The surface this binder covers is a run of helices and adjoining loops, where hydrophobic side chains lie among charged ones. It belongs to an addiction module antidote protein of the HigA family from Dyella, and the sequence shown may be a single domain of that protein.

Target sequence: MDPSQPLRAPGDILLHAYLIPNALNPAQLARRTGIPSNQIKAFIADTHPITAKIAIRLSLAFDTTAFYWLALQARYDLERAKPVVRAYRPLVD

Starting design, a 90-residue minibinder: MSEREAYLVQDEEGRIRITDDREEARRSARRFVDQLLEEARELGLRVRVERAPPDRRGRPVYLVEILAPSGRVTVSFPIDEELLEIVRSR

A model of the two together, with the target as the first chain:
């Protein structure tokens, strides 16, 4: 993994690896899963994380484990939580 | 140079982070199990609990499996006796 490349958000993976290849839009996924369409759009926009209850529903729709979605979220959150340090501390003031 | 224990926790917003606070990790684990079981109940999914091999210190471990309607295991995770009470209360 190239640390200079940002990890993809789980919702970006949902869109490009699952929705687009299966010709599904958020409304169609909402009907299949019971997840509100605006919440699916929030996952894609990365304004709401994929939770345990959502992971189960996605696992049923796409024949994955629920753990798959949780792992994508965990990788993304942990990578984003790493501090970015820019040190402008001169030795003398 | 032993490493400190570190736990993955899910906060109340659903974001994942690392903590060295065991009590926080226990609270997060209880909430996680409770959320999965409640969702399985709402979806009418079968939940199966089996005794697993003990951990490396000989403490009892149980395997919880939530099954899709097809019979496929959608999620499988180990729990200890403390968390087992949550499963049996459902």

Target residues are always labelled as such, and all other residues belong to the binder. At the start, the binder's helix 1 lies across target A52, K53, I56 and R57. Its strands 1 and 2 reach target P49, A74, D77 and L78, while strand 5 and the preceding loop meet target S59, D63, T64 and A66.

All structures and changes in binding here come from prediction, not measurement. Each variant is built on the running best and compared with it.

## Variant 1

Is the E42->W + R72->Q + T74->N variant a stronger binder?

Result: No, it is predicted to be weaker. In the starting design, R72 forms a salt bridge with target D63, T74 hydrogen-bonds to target S59, and E42 grazes target R57. The variant cannot be placed reliably on the target, so its contacts are unknown and no single mutation can be blamed.

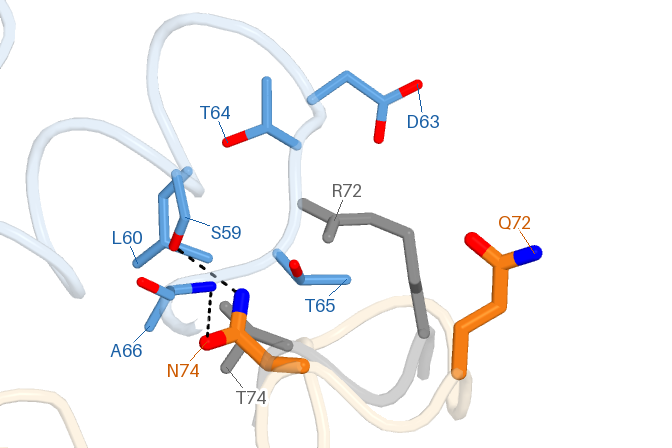
T74->N and R72->Q near target S59, D63 and T64, with old side chains in gray, new ones in orange and target residues in blue. In every panel, a dashed line is a polar contact in that particular model; the text counts only contacts that most of the models share.

## Variant 2

Judge the L36->V + T74->V + V75->L variant: does binding to the target drop?

Result: No, predicted binding climbs, and this becomes the running best. L75 reaches target I56 and F67 as well as target A66, which valine already touched. V74 gives up the hydrogen bond to target S59 but keeps the backbone pairing with target A66. V36 retains target I56 and releases target A52, while Q35 settles against target K53. Fuller hydrophobic packing at position 75 may explain the gain, but the mutations are not separated.

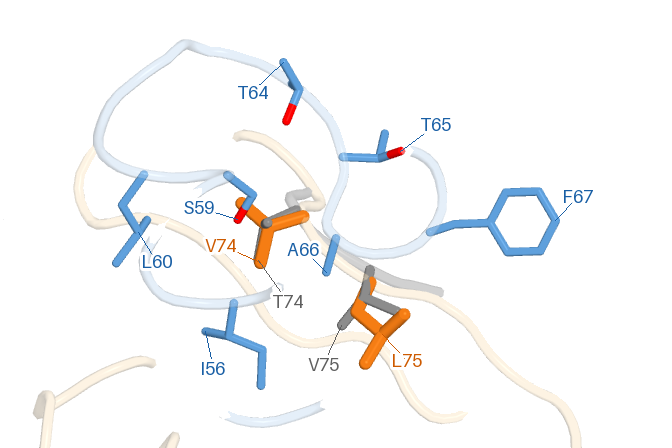
T74->V and V75->L beside target I56, S59, A66 and F67.

## Variant 3

Does E13->L + I16->M + E39->W impair binding to the target?

Result: Yes, modelled binding is severely impaired. In the running best, E39 pairs with target K53 and R57, I16 rests on target A74, and E13 brushes target P49. Trading an acid for a bulky ring beside positive charges is a plausible cause, but no trustworthy complex emerges to confirm it.

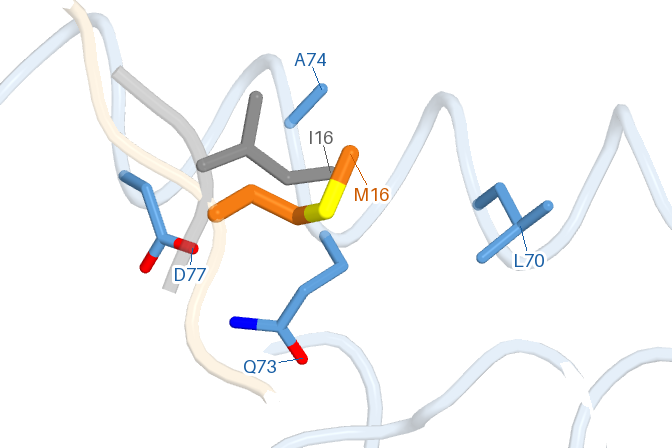
I16->M near target Q73, A74 and D77.

## Variant 4

Your budget covers only variants that improve binding. Does Q35->E qualify?

Result: It qualifies; computed binding goes up, and E35 is carried forward. Glutamine and glutamate both lie against target K53, and no new contact appears. Their shapes are nearly the same, so the gain probably comes from placing negative charge beside the lysine.

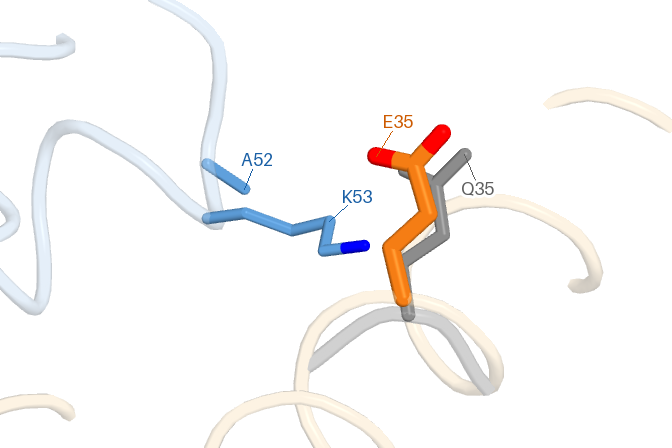
Q35->E beside target A52 and K53.

## Variant 5

Verdict on R15->F + E39->Q + L43->M?

Result: Strongly detrimental in the prediction. F15 keeps arginine's contact with target P49 but loses its salt bridges to target D46 and D77. Q39 stays against target K53 and I56 without the bridge to target R57. M43 adds contact with target L60, and E38 pairs with target K53, but these gains apparently cannot repay the lost charge pairs.

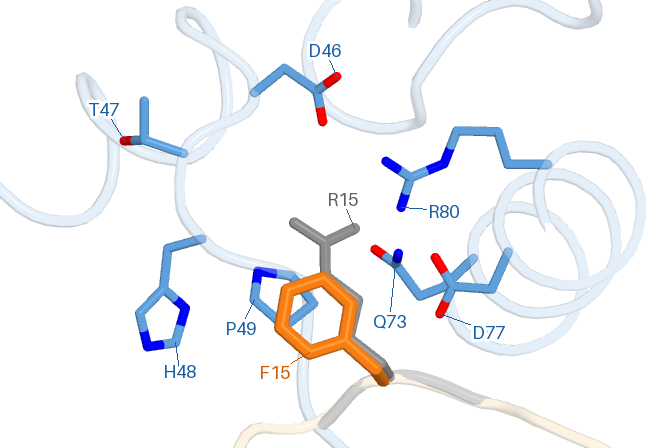
R15->F among target D46, P49, D77 and R80.

## Variant 6

What's the verdict on L43->E + R72->N?

Result: Unfavourable, with much weaker binding expected. R72 bridges to target D63 and hydrogen-bonds to the backbone of target S59 and T64, whereas the shorter N72 hardly reaches target D63. E43 replaces leucine's packing against target R57 with a salt bridge and also meets target L60. A new salt bridge, then, does not guarantee a better design, though either mutation could carry the cost.

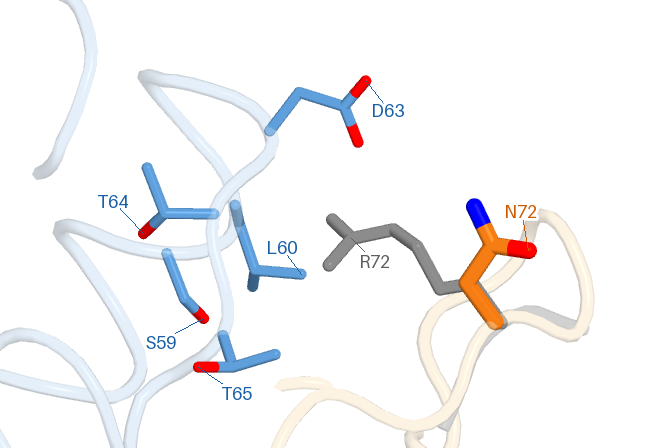
R72->N near target S59, D63 and T64.

## Variant 7

Is the L75->I variant a stronger binder?

Result: No, it is predicted to bind about as well, so L75 stays. Isoleucine holds target A66 but lets go of target I56, and L45 loses touch with target L60. Neighbouring V74 picks up target I56, which may compensate.

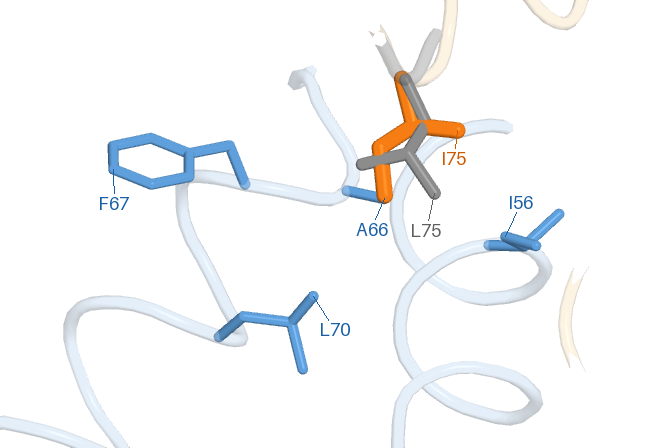
L75->I facing target I56, A66 and F67.

## Variant 8

Judge the R41->E variant: does binding drop?

Result: No, it climbs in the model, and E41 joins the running best. Neither side chain at this helix 1 position has a lasting contact with the target, so contacts do not explain the gain. Possibly a more negative helix is drawn toward target K53 and R57 at longer range.

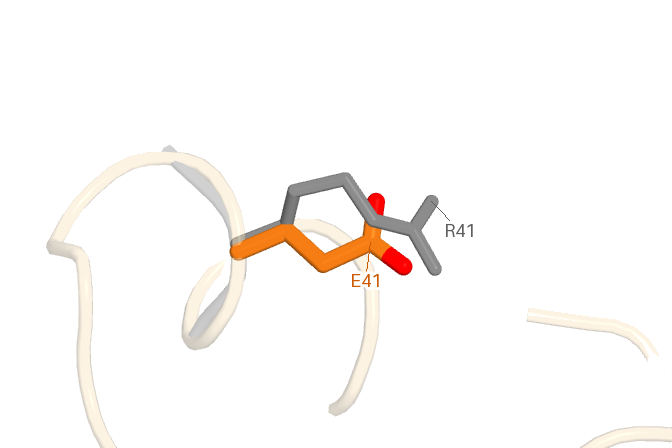
R41->E, with no target residue close enough to be drawn.

## Variant 9

Does V36->L + E39->V impair binding to the target?

Result: Yes, predicted binding is badly impaired. L36 regains target A52, and I66 now meets target I56. V39 touches target K53, I56 and R57 but cannot form glutamate's salt bridge with the arginine. That loss is the likelier cause, since leucine simply restores the starting residue, although the two changes are not tested apart.

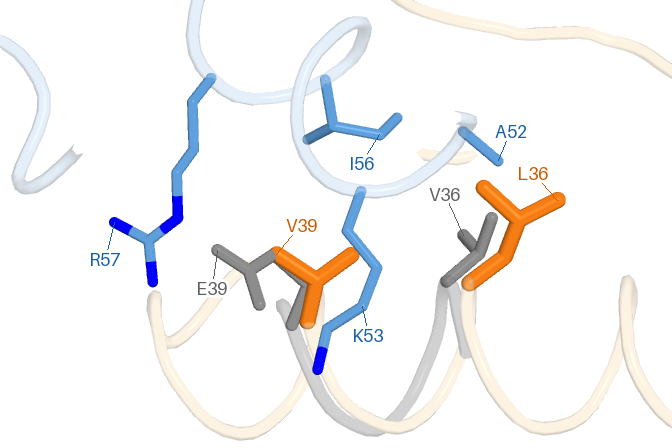
E39->V and V36->L against target A52, K53, I56 and R57.

## Variant 10

You can afford only improvements in binding. Does R17->Y + L43->K + R46->P qualify?

Result: It doesn't; computed binding goes down. K43 gains a hydrogen bond to the backbone of target T33 but puts positive charge beside target R57, where leucine was neutral. Position 17 still only skims target L78. Position 46 has no steady contact, though proline could disturb strand 3. Elsewhere, R15 loses its bridge to target D46, I16 meets target Q73, and E35 gains hydrogen bonds to target T51 and A52.

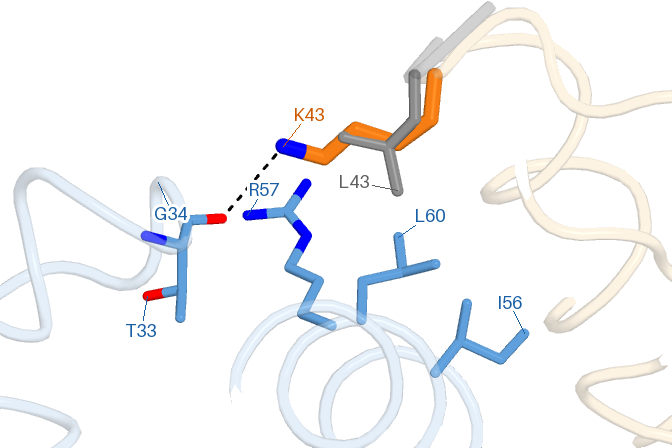
L43->K near target T33, R57 and L60.

## Variant 11

Verdict on L8->R + E13->H + R17->P?

Result: Detrimental, with a large predicted loss. The binder shifts on the target. R8 abandons leucine's contact with target L78 and merely grazes target Y88, positions 13 and 17 lose their faint contacts, and R15 comes away from target D46, P49 and D77. A charge at a hydrophobic contact, or a proline disrupting strand 2, could each unseat this region.

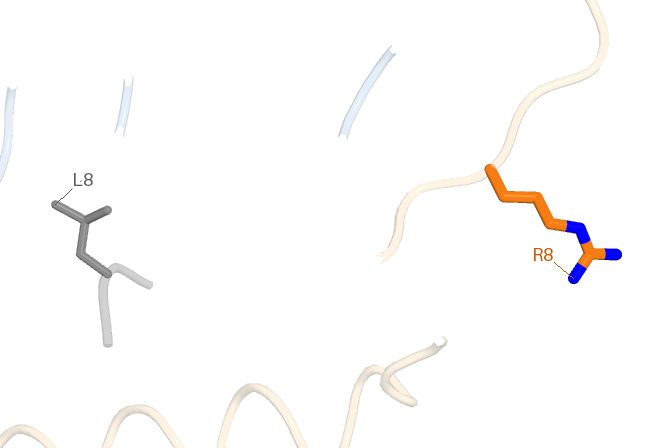
L8->R, with the old binder laid onto the new pose and no target residue close enough to be drawn.

## Variant 12

What's the verdict on L8->A + L75->F?

Result: Neutral. Modelled binding is essentially unchanged, and neither mutation is kept. F75 adds target L70 to leucine's contacts with target I56, A66 and F67. Meanwhile A8 falls short of target L78, and V36 loses target I56. Gains and losses may cancel, or both mutations may matter little.

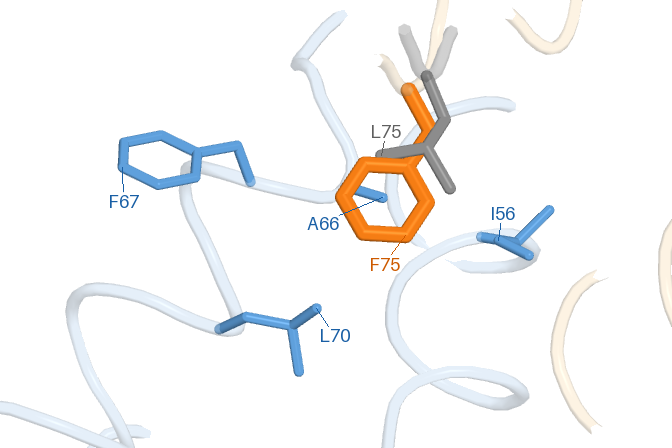
L75->F among target I56, A66, F67 and L70.

## Variant 13

Is the E39->H variant a stronger binder?

Result: No, it is expected to be far weaker. Histidine looks well connected, touching target K53, I56 and R57 and hydrogen-bonding to the lysine's backbone and to the arginine. Yet the salt bridge from position 39 to target R57 disappears, as does one from E42. This lone mutation suggests that hydrogen bonds cannot stand in for negative charge here, in keeping with the variants carrying W39, Q39 and V39.

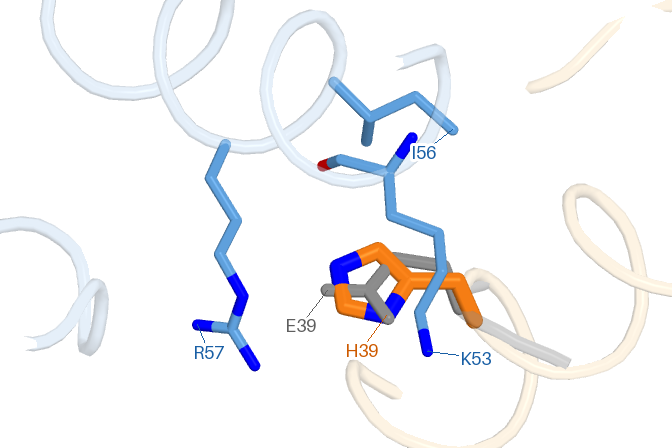
E39->H beside target K53, I56 and R57.

## Variant 14

Judge the Q10->L + L75->A variant: does binding drop?

Result: Yes, predicted binding drops steeply. L75 covers target I56, A66 and F67, while alanine's methyl group scarcely reaches even target A66. L10 loses glutamine's light contacts around target T51 and L70. Leaving the hydrophobic patch unfilled seems the larger loss, though Q10->L may contribute.

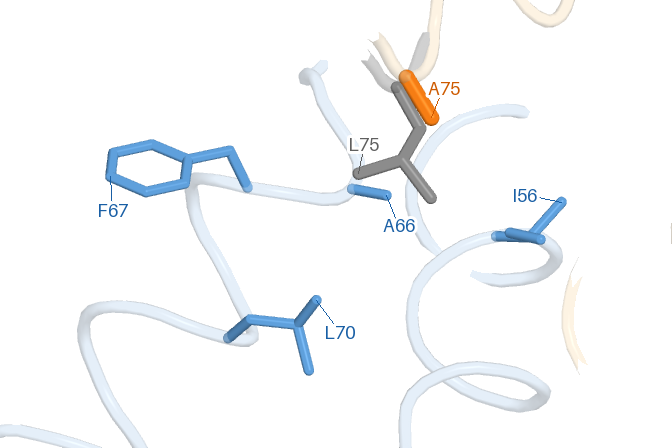
L75->A facing target I56, A66 and F67.

## Variant 15

Does I16->N + F32->W impair binding to the target?

Result: No, it improves computed binding, and both mutations are carried forward. N16 keeps isoleucine's contact with target A74 and its backbone hydrogen bond to target D77. It gives up target L78 but adds a side-chain hydrogen bond to target D77. W32 rests on target A52, as phenylalanine did, and V36 eases off target I56. The new hydrogen bond is an appealing explanation, but the larger ring may share the credit.

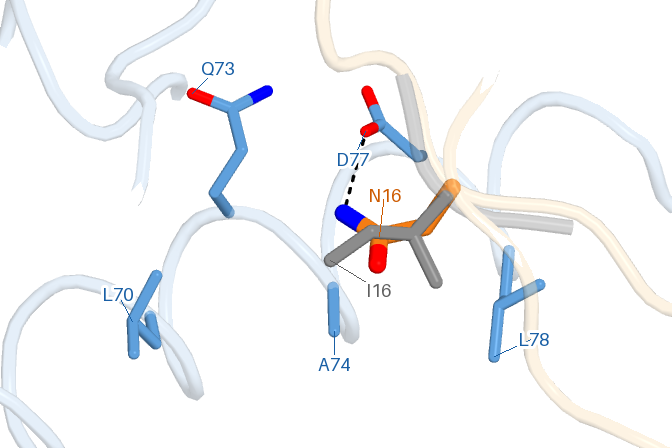
I16->N near target A74, D77 and L78.

## Variant 16

Only stronger binders fit your budget. Does N16->D qualify?

Result: It doesn't; predicted binding goes down. D16 still touches target A74 and D77 and keeps the backbone hydrogen bond. However, it replaces an amide that donates a hydrogen bond to target D77 with a carboxylate of like charge. With shape almost constant, the lost bond and the repulsion probably account for the decline.

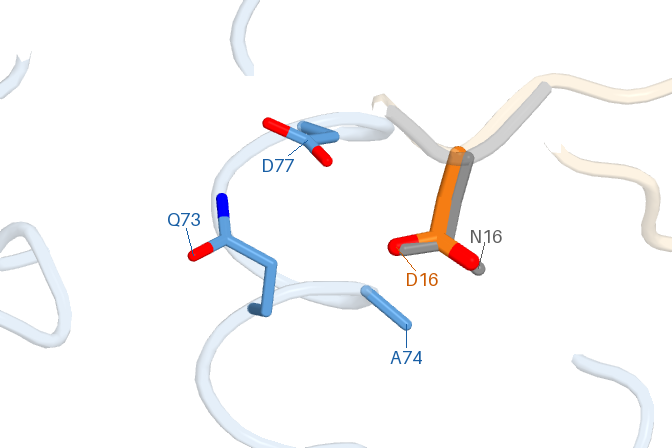
N16->D beside target Q73, A74 and D77.

## Variant 17

Verdict on E38->D?

Result: Neutral in the model, so E38 stays. The shorter aspartate loses the salt bridge to target K53 at no evident cost. That bridge may be dispensable because the helix keeps its charge and E35 and E39 also lie against the lysine.

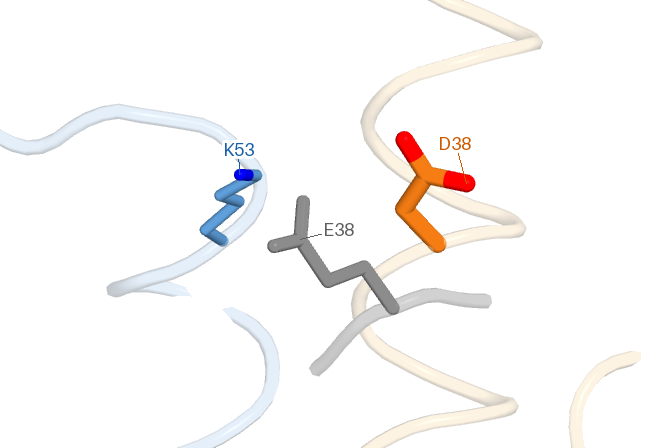
E38->D near target K53.

## Variant 18

What's the verdict on V36->Y?

Result: Unfavourable, with far weaker predicted binding. Valine only brushes target A52 and I56, while tyrosine presses against target A52 and L70. At the same time, W32 loses target A52 and L75 loses target I56. The big ring appears to crowd its neighbours out of their contacts.

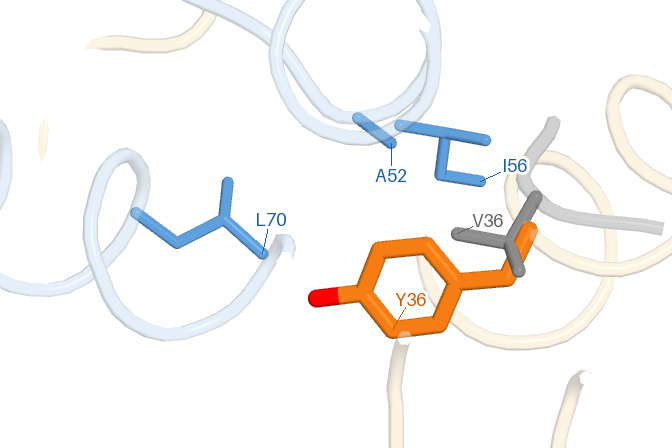
V36->Y among target A52, I56 and L70.

## Variant 19

Is the R17->Y variant a stronger binder?

Result: No, it is modelled to bind about as well, and R17 stays. Both side chains just skim target L78. R15 loses its bridge to target D46 without a clear penalty. Variant 10 shares this mutation and this loss, so its decline more likely stems from L43->K or R46->P.

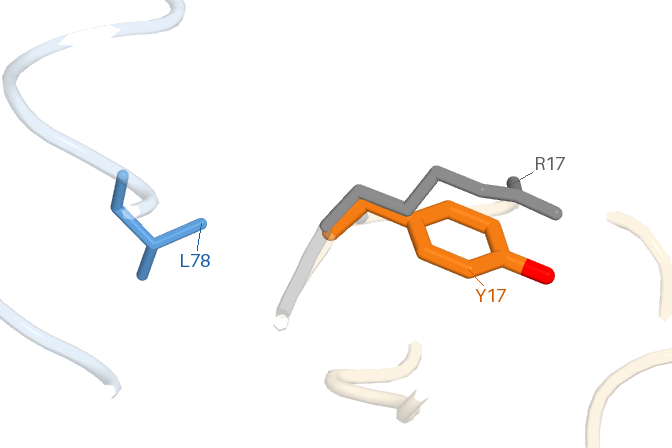
R17->Y near target L78.

## What this target wants

The best design overall is variant 15, which is predicted to bind far better than the start. It carries I16->N + F32->W + Q35->E + L36->V + R41->E + T74->V + V75->L.

Final sequence: MSEREAYLVQDEEGRNRITDDREEARRSARRWVDEVLEEAEELGLRVRVERAPPDRRGRPVYLVEILAPSGRVVLSFPIDEELLEIVRSR

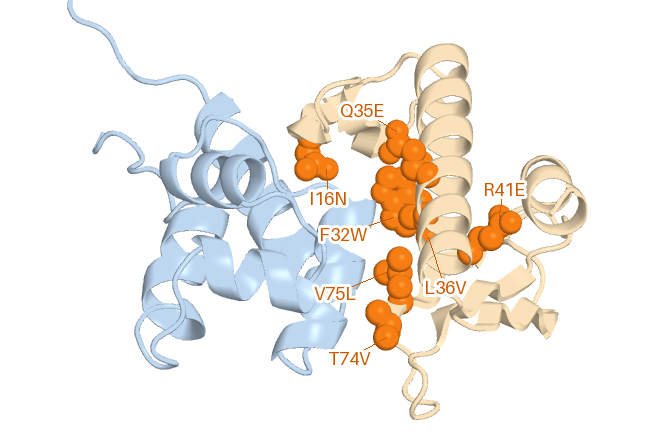
The whole final complex, with the target in pale blue, the binder in pale orange and side chains that differ from the start as orange spheres.

The predictions favor an acidic helix 1 facing target K53 and R57. Glutamate at position 39 has the strongest support, since every variant replacing it fares far worse. Glutamate also helps at positions 35 and 41, while position 38 accepts either acid.

Around target A52, I56, A66 and F67, they favor hydrophobic side chains of fitting size. Position 75 suits leucine and tolerates isoleucine, and apparently phenylalanine. Position 36 works with a compact valine beside an aromatic residue at 32, and position 74 pairs with target A66 through its backbone.

The target's acidic spots favor positive charge or hydrogen-bond donors: R15 and N16 at target D77, and R72 at target D63. L8 against target L78 and L43 against target R57 also seem worth keeping, though the evidence for these leucines and arginines comes only from combined mutations.

The predictions argue against removing the charge at 39, placing an acid at 16, or putting a bulky ring at 36. With less certainty, they also warn against alanine at 75, charged residues at 8 or 43, and proline within the strands.